# Fitting a helical minibinder to a charged site on a Bacillota transcriptional repressor

This site asks a binder to handle several kinds of chemistry at once. The target, a transcriptional repressor from Bacillota, presents lysines and arginines, a stretch of small and nonpolar helix residues, and a loop that mixes aspartates with hydrophobic side chains. Charged groups are costly to pull out of water, while nonpolar ones gain from being covered, and the binder's two helices have to accommodate both.

Target sequence: MRKIKRKAAEILQKANLKRTAGRIALLTLLLETKAPLSGPEIAEKLSDIDFNQASIYRSLASFQEAGIVHKIESGDRASRFALCACDTKGHCHPHFICNRCGRTECLGNMSMPEINSKKLANYRIEEKEFYLRGLCDRCLAKK

Starting binder sequence: SFLGELSEDEFEDLIDQAFDEVLERLLDRYADVLSDSEFFRLVERAQKEVRKEYRERYREARAA

Co-folded model of the target and the binder:
């Protein structure tokens, strides 16, 4: 049986990133969590180890550059981060963002939309991001 | 000595390699037994101890 902590360590090794306690803890947290997390949420959940907010953001930047995580932009809210499920940079699947409460969901059971257009024939697309914005089920149930 | 001949960058790579071996043992022995918090604190302590020991040896080797 694969351990989540070992999977986190393997992700770092395959990406040629140094395997530090903070980075392993951060990836373990993201592997255990089904929803994207903001930097402050990550800091709160990792508050019992010596891994300050600056180190968290530096690690997230390195992970993003290595294709391990992707950033989900929420406009005027803190950006959220989730693991990439595929080899491509950007989004492997759509993400939903609630405009009312900020709840963010990775829609991992949906495929990215296919985009075929002659207008793109001379472009190299390096990453795709796809957002669905609206009201989540909890906000719709509230009046 | 061998350590004294390493550049700072080469020495940091040596520390990283030494810790990687320790990390593999901690993963094998403790990842399923300790809570997440206990495990990450153990890894953190081990990393600091390895770095401290190797930096002391490096400093002594270069001073010689």
């Amino acid at each position: 049986m694969r351990k989540i902590k070992r999977k986190a360590a393997e992700i770092l090794q395959k990406a040629n990133l140094k395997r530090t306690a903070g980075r392993i803890a951060l990836l373990t947290l993201l592997l255990e969590t089904k929803a994207p997390l903001s930097g402050p949420e990550i800091a709160e959940k990792l508050s019992d180890i010596d891994f300050n907010q600056a180190s968290i953001y530096r690690s997230l930047a390195s992970f993003q550059e290595a294709g391990i995580v992707h950033k989900i932009e929420s406009g005027d809210r803190a950006s959220r981060f989730a693991l990439c499920a595929c080899d491509t940079k950007g989004h492997c699947h759509p993400h939903f963002i609630c405009n009312r409460c900020g709840r963010t969901e990775c829609l991992g059971n949906m495929s990215m939309p296919e985009i075929n257009s002659k207008k793109l024939a001379n472009y190299r697309i390096e990453e795709k991001e796809f957002y669905l914005r609206g009201l989540c089920d909890r906000c719709l149930a509230k009046k | 000595s061998f350590l004294g001949e390493l550049s700072e960058d080469e020495f940091e790579d040596l520390i990283d390699q030494a810790f990687d071996e320790v990390l593999e043992r901690l993963l094998d022995r403790y990842a399923d037994v300790l809570s997440d918090s206990e495990f990450f604190r153990l890894v953190e302590r081990a990393q600091k101890e390895v770095r401290k020991e190797y930096r002391e040896r490096y400093r002594e080797a270069r001073a010689a």

All structures and binding effects here come from a predictive model, not from measurements. Each variant is made from the best design so far, the incumbent, and compared with it. Mutated residues are always the binder's.

## 1. Leu27→Met/Leu34→Tyr

Leu27, in helix 1, rests against target Lys5 and Arg6, while Leu34, in the loop, grazes that lysine. The modelled interaction gets much weaker, and the binder has no reliable placement. Lost leucine packing may be responsible, but neither mutation is tested alone.

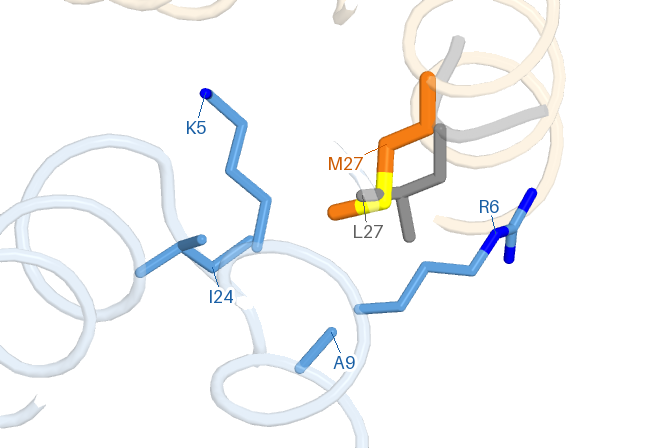
Leu27→Met with target Lys5 and Arg6, showing the old side chain in gray, the new one in orange and target residues in blue. Dashes in these pictures mark polar contacts in a single prediction; some don't hold up in repeat predictions, and the text doesn't count them.

## 2. Asp28→Leu/Glu44→Asn

Asp28 forms a salt bridge with target Arg6. Glu44, in helix 2, hydrogen-bonds to the backbone of target Asp50, close to that residue's negative charge. The calculation is essentially indifferent, so the incumbent stays. Both new side chains make only glancing contact, and binder Glu24 and Gln47 each lose a polar interaction. Relief of charge repulsion may offset those losses.

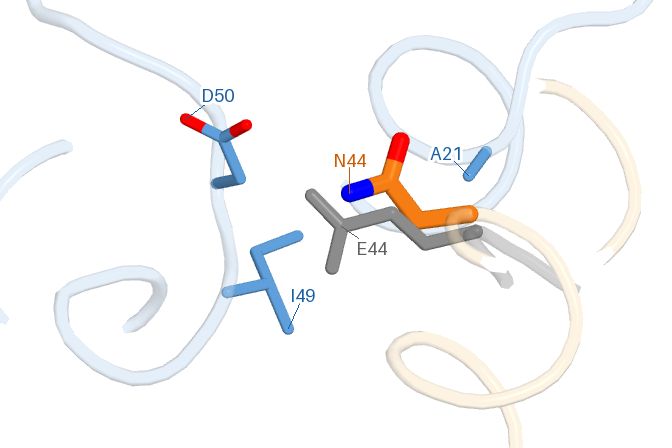
Glu44→Asn with target Ala21, Ile49 and Asp50.

## 3. Asp20→Glu/Phe39→Ala

Asp20 pairs with target Arg19, and Phe39, in helix 2, lies against target Lys5. This variant underperforms in silico. Its pose is uncertain, but removing the ring from the lysine's hydrocarbon stem is a plausible cost, as is lengthening the acid.

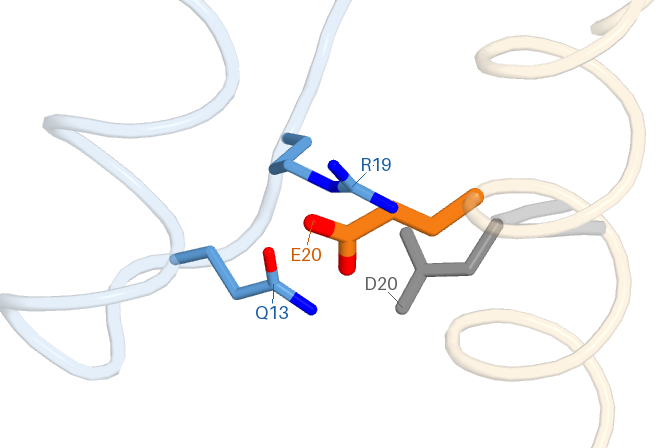
Asp20→Glu with target Gln13 and Arg19.

## 4. Glu24→Asp/Arg41→Glu

Glu24 bridges target Arg6 and Arg19, while Arg41 hydrogen-bonds to the backbone of target Asp48. The pair is predicted to destabilize the complex, and no dependable structure emerges. The shorter acid may reach less well, or Glu41 may repel the target's acidic loop.

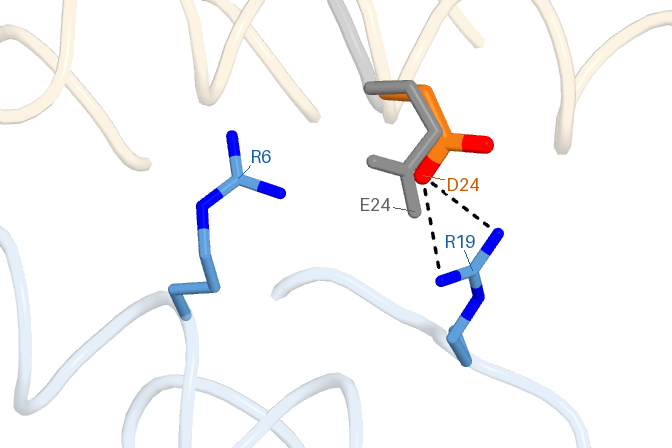
Glu24→Asp with target Arg6 and Arg19.

## 5. Leu23→Met/Leu27→Arg

Leu23 sits against target Arg19 and Ile24, and Leu27 against target Lys5 and Arg6. The calculation strongly disfavors the change and cannot place the binder with confidence. An arginine between two positive target residues is the likelier culprit, though methionine may contribute.

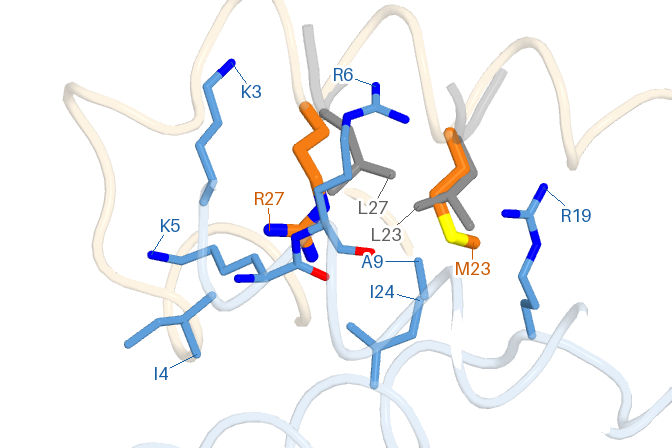
Leu23→Met/Leu27→Arg with target Lys5, Arg6, Arg19 and Ile24.

## 6. Asp32→Glu

Asp32, late in helix 1, only brushes target Lys3. The modelled interaction is about as strong as before, and the incumbent is kept. Glutamate makes the same light contact with the same charge, which probably explains the tolerance.

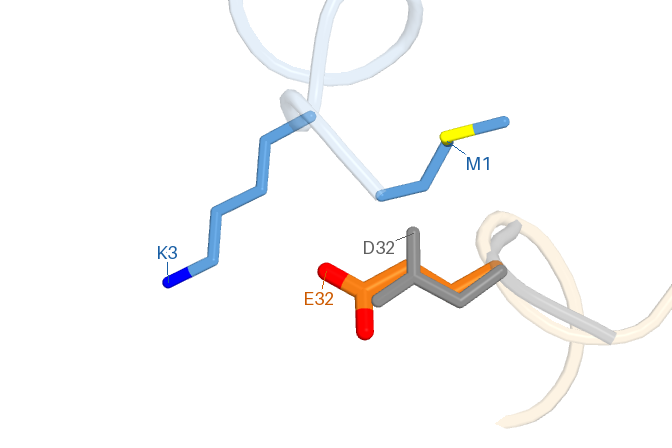
Asp32→Glu with target Met1 and Lys3.

## 7. Asp32→Gln/Glu44→His

Here the replaced acids are Asp32, near target Lys3, and Glu44, against target Asp50. The variant underperforms in silico, with no trustworthy pose. Losing charge beside the target's basic N-terminus could matter, or histidine may fit poorly at 44.

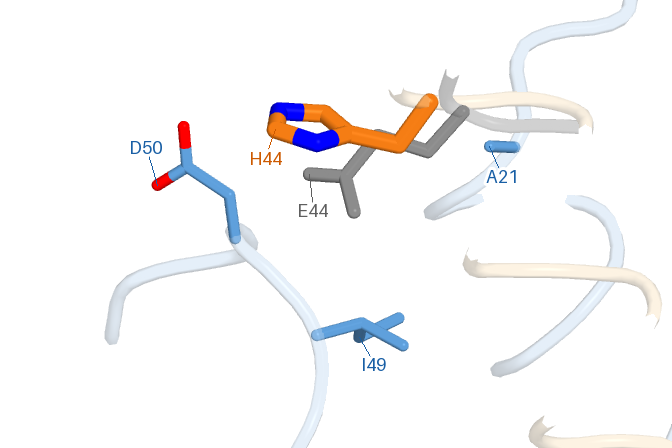
Glu44→His with target Ala21, Ile49 and Asp50.

## 8. Phe39→Trp/Gln47→Val

Phe39 covers target Lys5, while Gln47 touches target Thr20 and hydrogen-bonds to the backbone of target Ala21. The modelled interaction gets weaker and its geometry becomes unclear. Valine's side chain cannot make that bond and tryptophan may be too bulky, so either could be the cause.

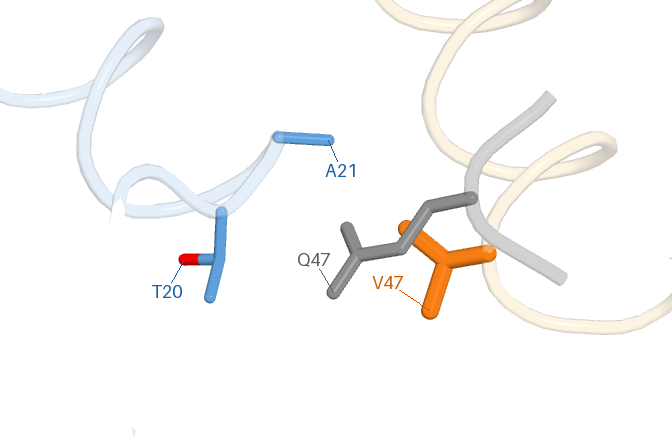
Gln47→Val with target Thr20 and Ala21.

## 9. Glu24→Gln/Phe40→Gln

Glu24 pairs with target Arg6 and Arg19, and Phe40 nestles among target Lys5, Ile24, Ala25 and Thr28. These mutations are predicted to destabilize the complex severely, leaving no reliable pose. A polar amide probably suits that largely nonpolar patch badly, although the charge at 24 disappears too.

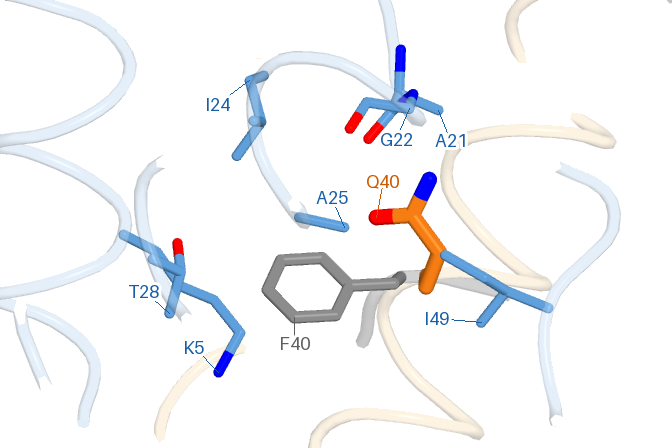
Phe40→Gln with target Lys5, Ile24, Ala25 and Thr28.

## 10. Phe40→Met

This time the ring against target Lys5, Ile24, Ala25 and Thr28 is replaced on its own. The variant underperforms by a wide margin in silico, and its placement is uncertain. Methionine is also hydrophobic, so the patch seems to need phenylalanine's broad, rigid shape.

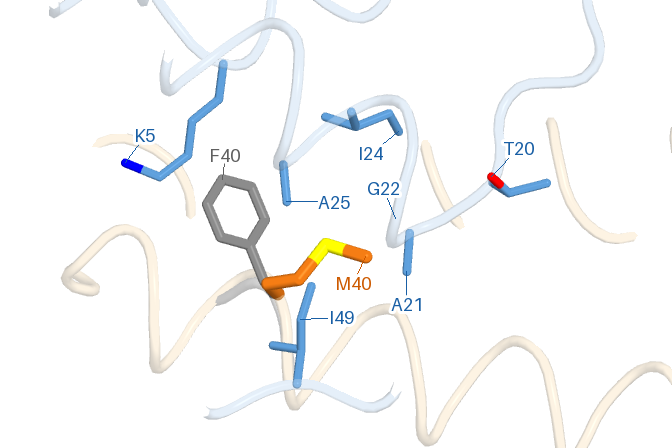
Phe40→Met with target Lys5, Ile24 and Ala25.

## 11. Phe39→Leu/Lys48→Asn

Phe39 contacts target Lys5, and Lys48 forms a salt bridge with target Asp50. The calculation disfavors this pair. Without a dependable structure, reduced packing and the missing positive charge both remain possible reasons.

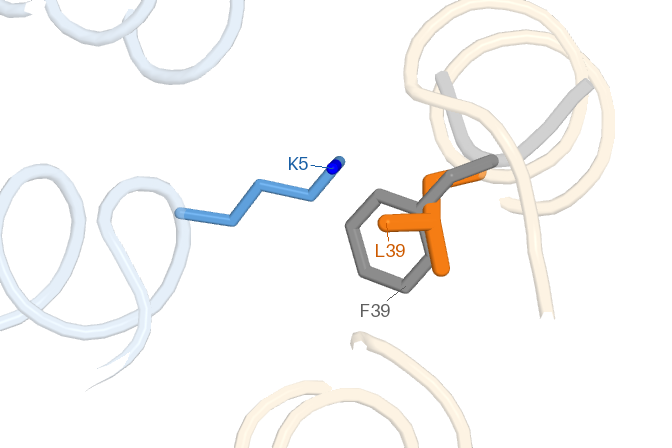
Phe39→Leu with target Lys5.

## 12. Leu34→Trp/Phe39→Glu

Both original residues meet target Lys5, Leu34 only lightly. The modelled interaction becomes far weaker, with no settled pose. Glutamate could in principle pair with the lysine, but losing the ring or crowding the binder's loop may outweigh that.

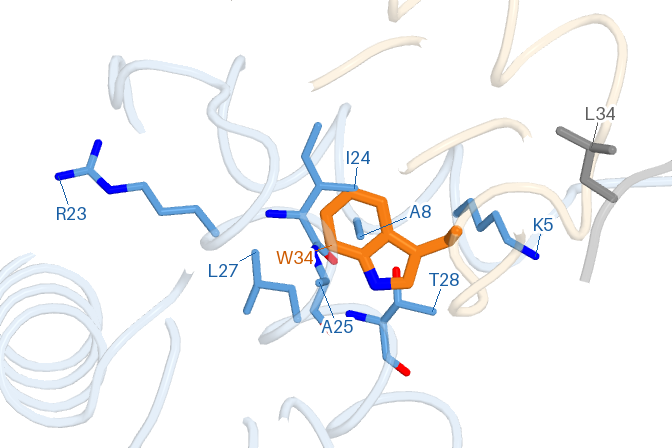
Leu34→Trp with target Lys5, Ile24 and Thr28.

## 13. Asp36→Glu/Lys48→Tyr

Asp36, early in helix 2, pairs with target Lys5 close to target Glu32, and Lys48 pairs with target Asp50. Together the mutations are predicted to destabilize the complex. The new contacts cannot be read reliably, but tyrosine gives up a salt bridge, and the longer acid might feel more repulsion.

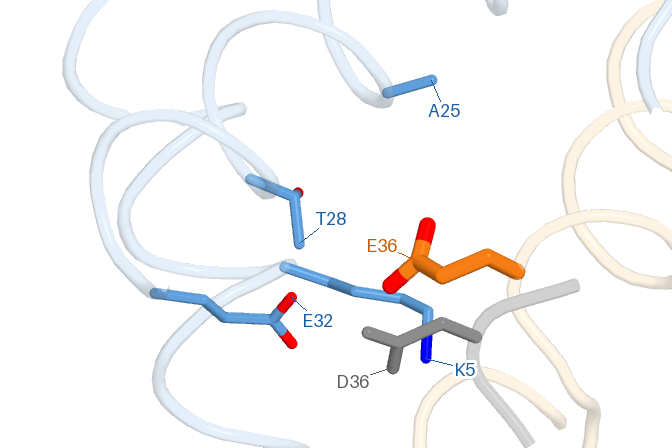
Asp36→Glu with target Lys5 and Glu32.

## 14. Asp32→Tyr

Asp32 has just its passing contact with target Lys3. Tyrosine is disfavored by the calculation and yields no convincing pose. So light a contact does not explain this, though the tolerance of glutamate suggests that negative charge helps here.

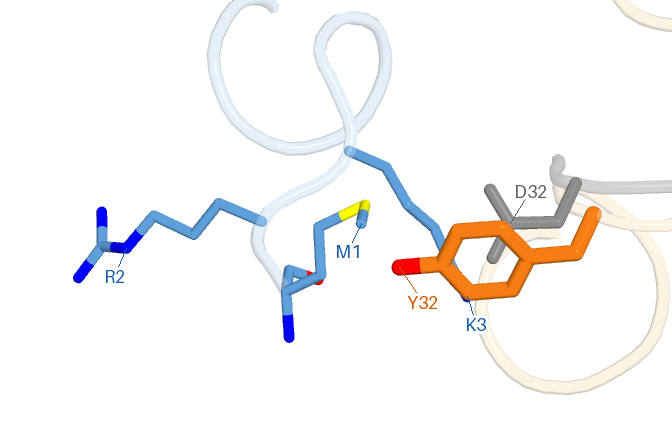
Asp32→Tyr with target Met1, Arg2 and Lys3.

## 15. Ser37→Gly/Gln47→Glu

Ser37 hydrogen-bonds to target Asp48, and Gln47 meets target Thr20 and the backbone of target Ala21. The modelled interaction gets stronger, making this the new incumbent. Gly37 has no persistent target contact, while Glu47 keeps those of glutamine. A carboxylate may suit the backbone NH groups at the start of a target helix, but glycine's contribution cannot be separated out.

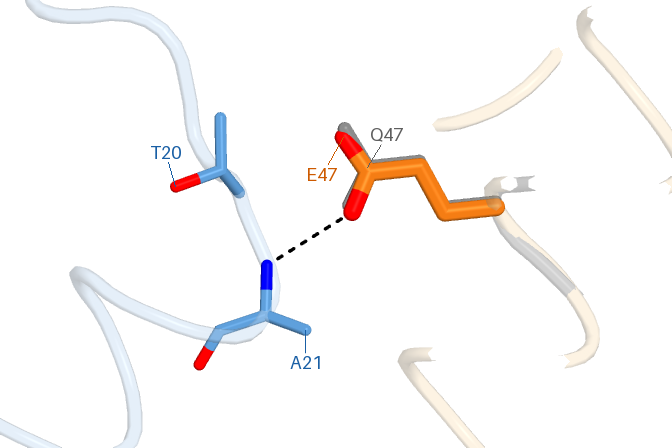
Gln47→Glu with target Thr20 and Ala21.

## 16. Glu44→Phe

Glu44 still bonds to the backbone of target Asp50, holding like charges close. Phenylalanine is predicted to stabilize the complex and is carried forward. Its ring lies against target Ala21, Gly22, Ile49, Asp50 and Phe51. Binder Phe19 now reaches target Thr20 and Ala21, and binder Phe40 trades target Lys5 and Ile24 for Ile49.

The gain probably comes from filling the space between the target's helix and loop with a nonpolar ring. Asparagine and histidine also removed the acid without a gain, although each came with a second mutation.

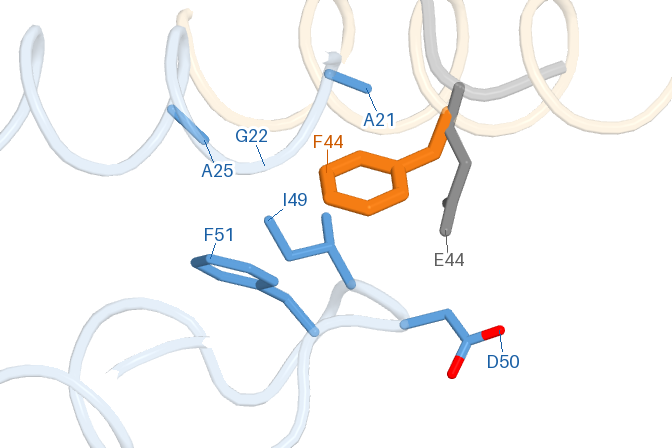
Glu44→Phe with target Ala21, Gly22, Ile49, Asp50 and Phe51.

## 17. Leu26→Tyr/Val43→Leu

Leu26 has no lasting contact with the target, and Val43 touches target Ala21. The variant outperforms the incumbent in silico and replaces it. Tyr26 also stays off the target, and Leu43 keeps the alanine contact. Elsewhere, binder Ala31 moves from target Lys5 to Arg2, binder Asp32 gains a salt bridge and a hydrogen bond with that arginine, and binder Arg41 loses a salt bridge to target Asp48. Repacking may adjust how the helices sit, but the contacts do not show which mutation matters.

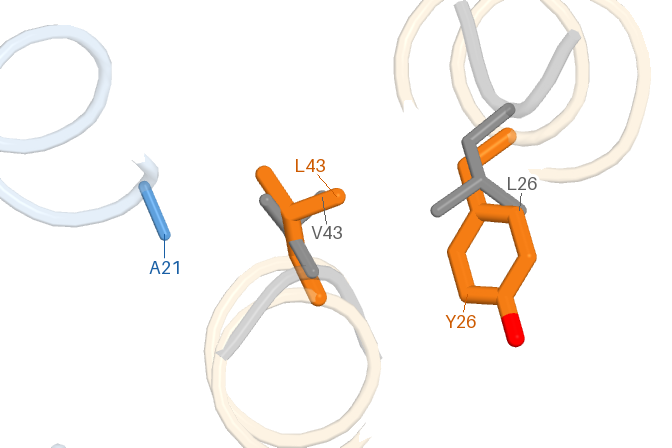
Leu26→Tyr/Val43→Leu with target Ala21.

## 18. Asp28→Glu/Leu43→Phe

Asp28 pairs with target Arg6 and bonds through its backbone to target Arg2, while Leu43 rests on target Ala21. The calculation heavily disfavors this variant. Glu28 switches its salt bridge to target Arg2, Phe43 additionally reaches target Ile24, and binder Glu47 touches target Thr20. These contacts do not readily explain so large a drop, though crowding by the ring or the changed pairing may contribute.

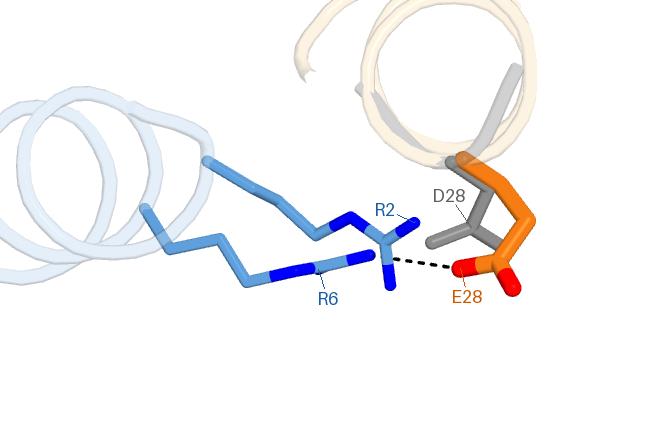
Asp28→Glu with target Arg2 and Arg6.

## 19. Leu23→Ile/Glu24→Val

Leu23 lies against target Arg19 and Ile24, and Glu24 bridges target Arg6 and Arg19. In silico the variant is about level with the incumbent, which is retained. Ile23 preserves the packing, while Val24 loses steady contact. The Glu24 salt bridges may be worth little overall, perhaps because binder Asp20 and Asp28 serve the same arginines.

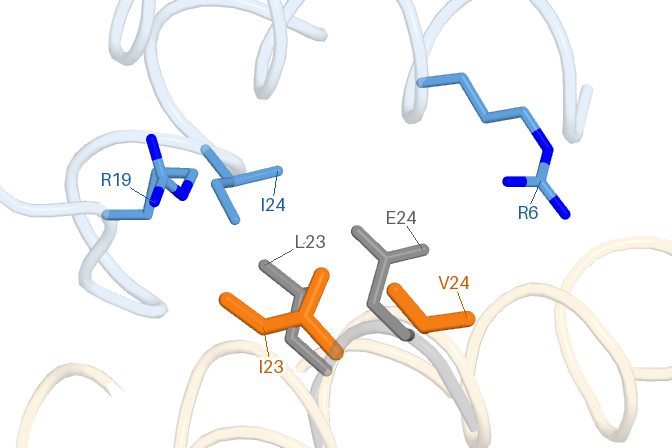
Leu23→Ile/Glu24→Val with target Arg6, Arg19 and Ile24.

## What this target wants

The best design carries Leu26→Tyr/Ser37→Gly/Val43→Leu/Glu44→Phe/Gln47→Glu. It far outperforms the starting binder in silico, and its interface is predicted with confidence.

Final binder sequence: SFLGELSEDEFEDLIDQAFDEVLERYLDRYADVLSDGEFFRLLFRAEKEVRKEYRERYREARAA

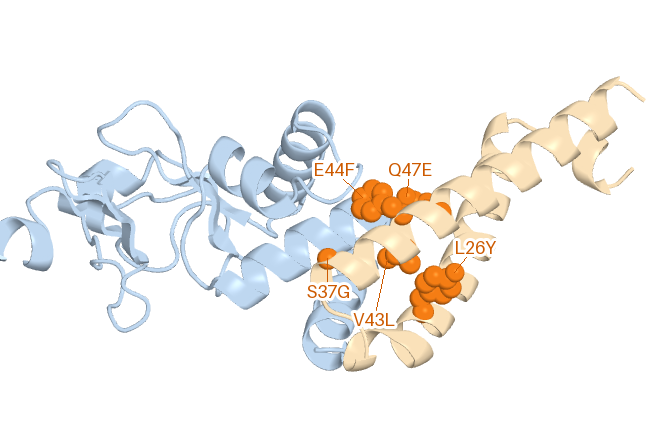
The whole final complex, with the target in pale blue, the binder in pale orange and side chains that differ from the start as orange spheres.

The predictions favor an aromatic center on helix 2, and single mutations support both of its positions. In the final model, binder Phe40 covers target Lys5, Ile24, Ala25, Thr28 and Ile49, while binder Phe44 spans from target Ala21 to the loop around target Phe51. Paired mutations give less direct support to leucine at binder position 43 and a hydrogen-bonding glutamate at 47.

Around this center, the favored design lays binder Phe19, Leu23, Leu27 and Phe39 against the target's basic residues and their neighbors. Aspartates at binder positions 16, 20, 28, 32 and 36 meet the positive charges, whereas the acid at 24 appears replaceable.

The calculations argue most clearly against methionine at binder position 40 and tyrosine at 32. They also disfavor every variant that replaces binder Leu27, Leu34, Phe39 or Lys48, reverses the charge at 41, or puts phenylalanine at 43, though a second mutation may share the blame in each case.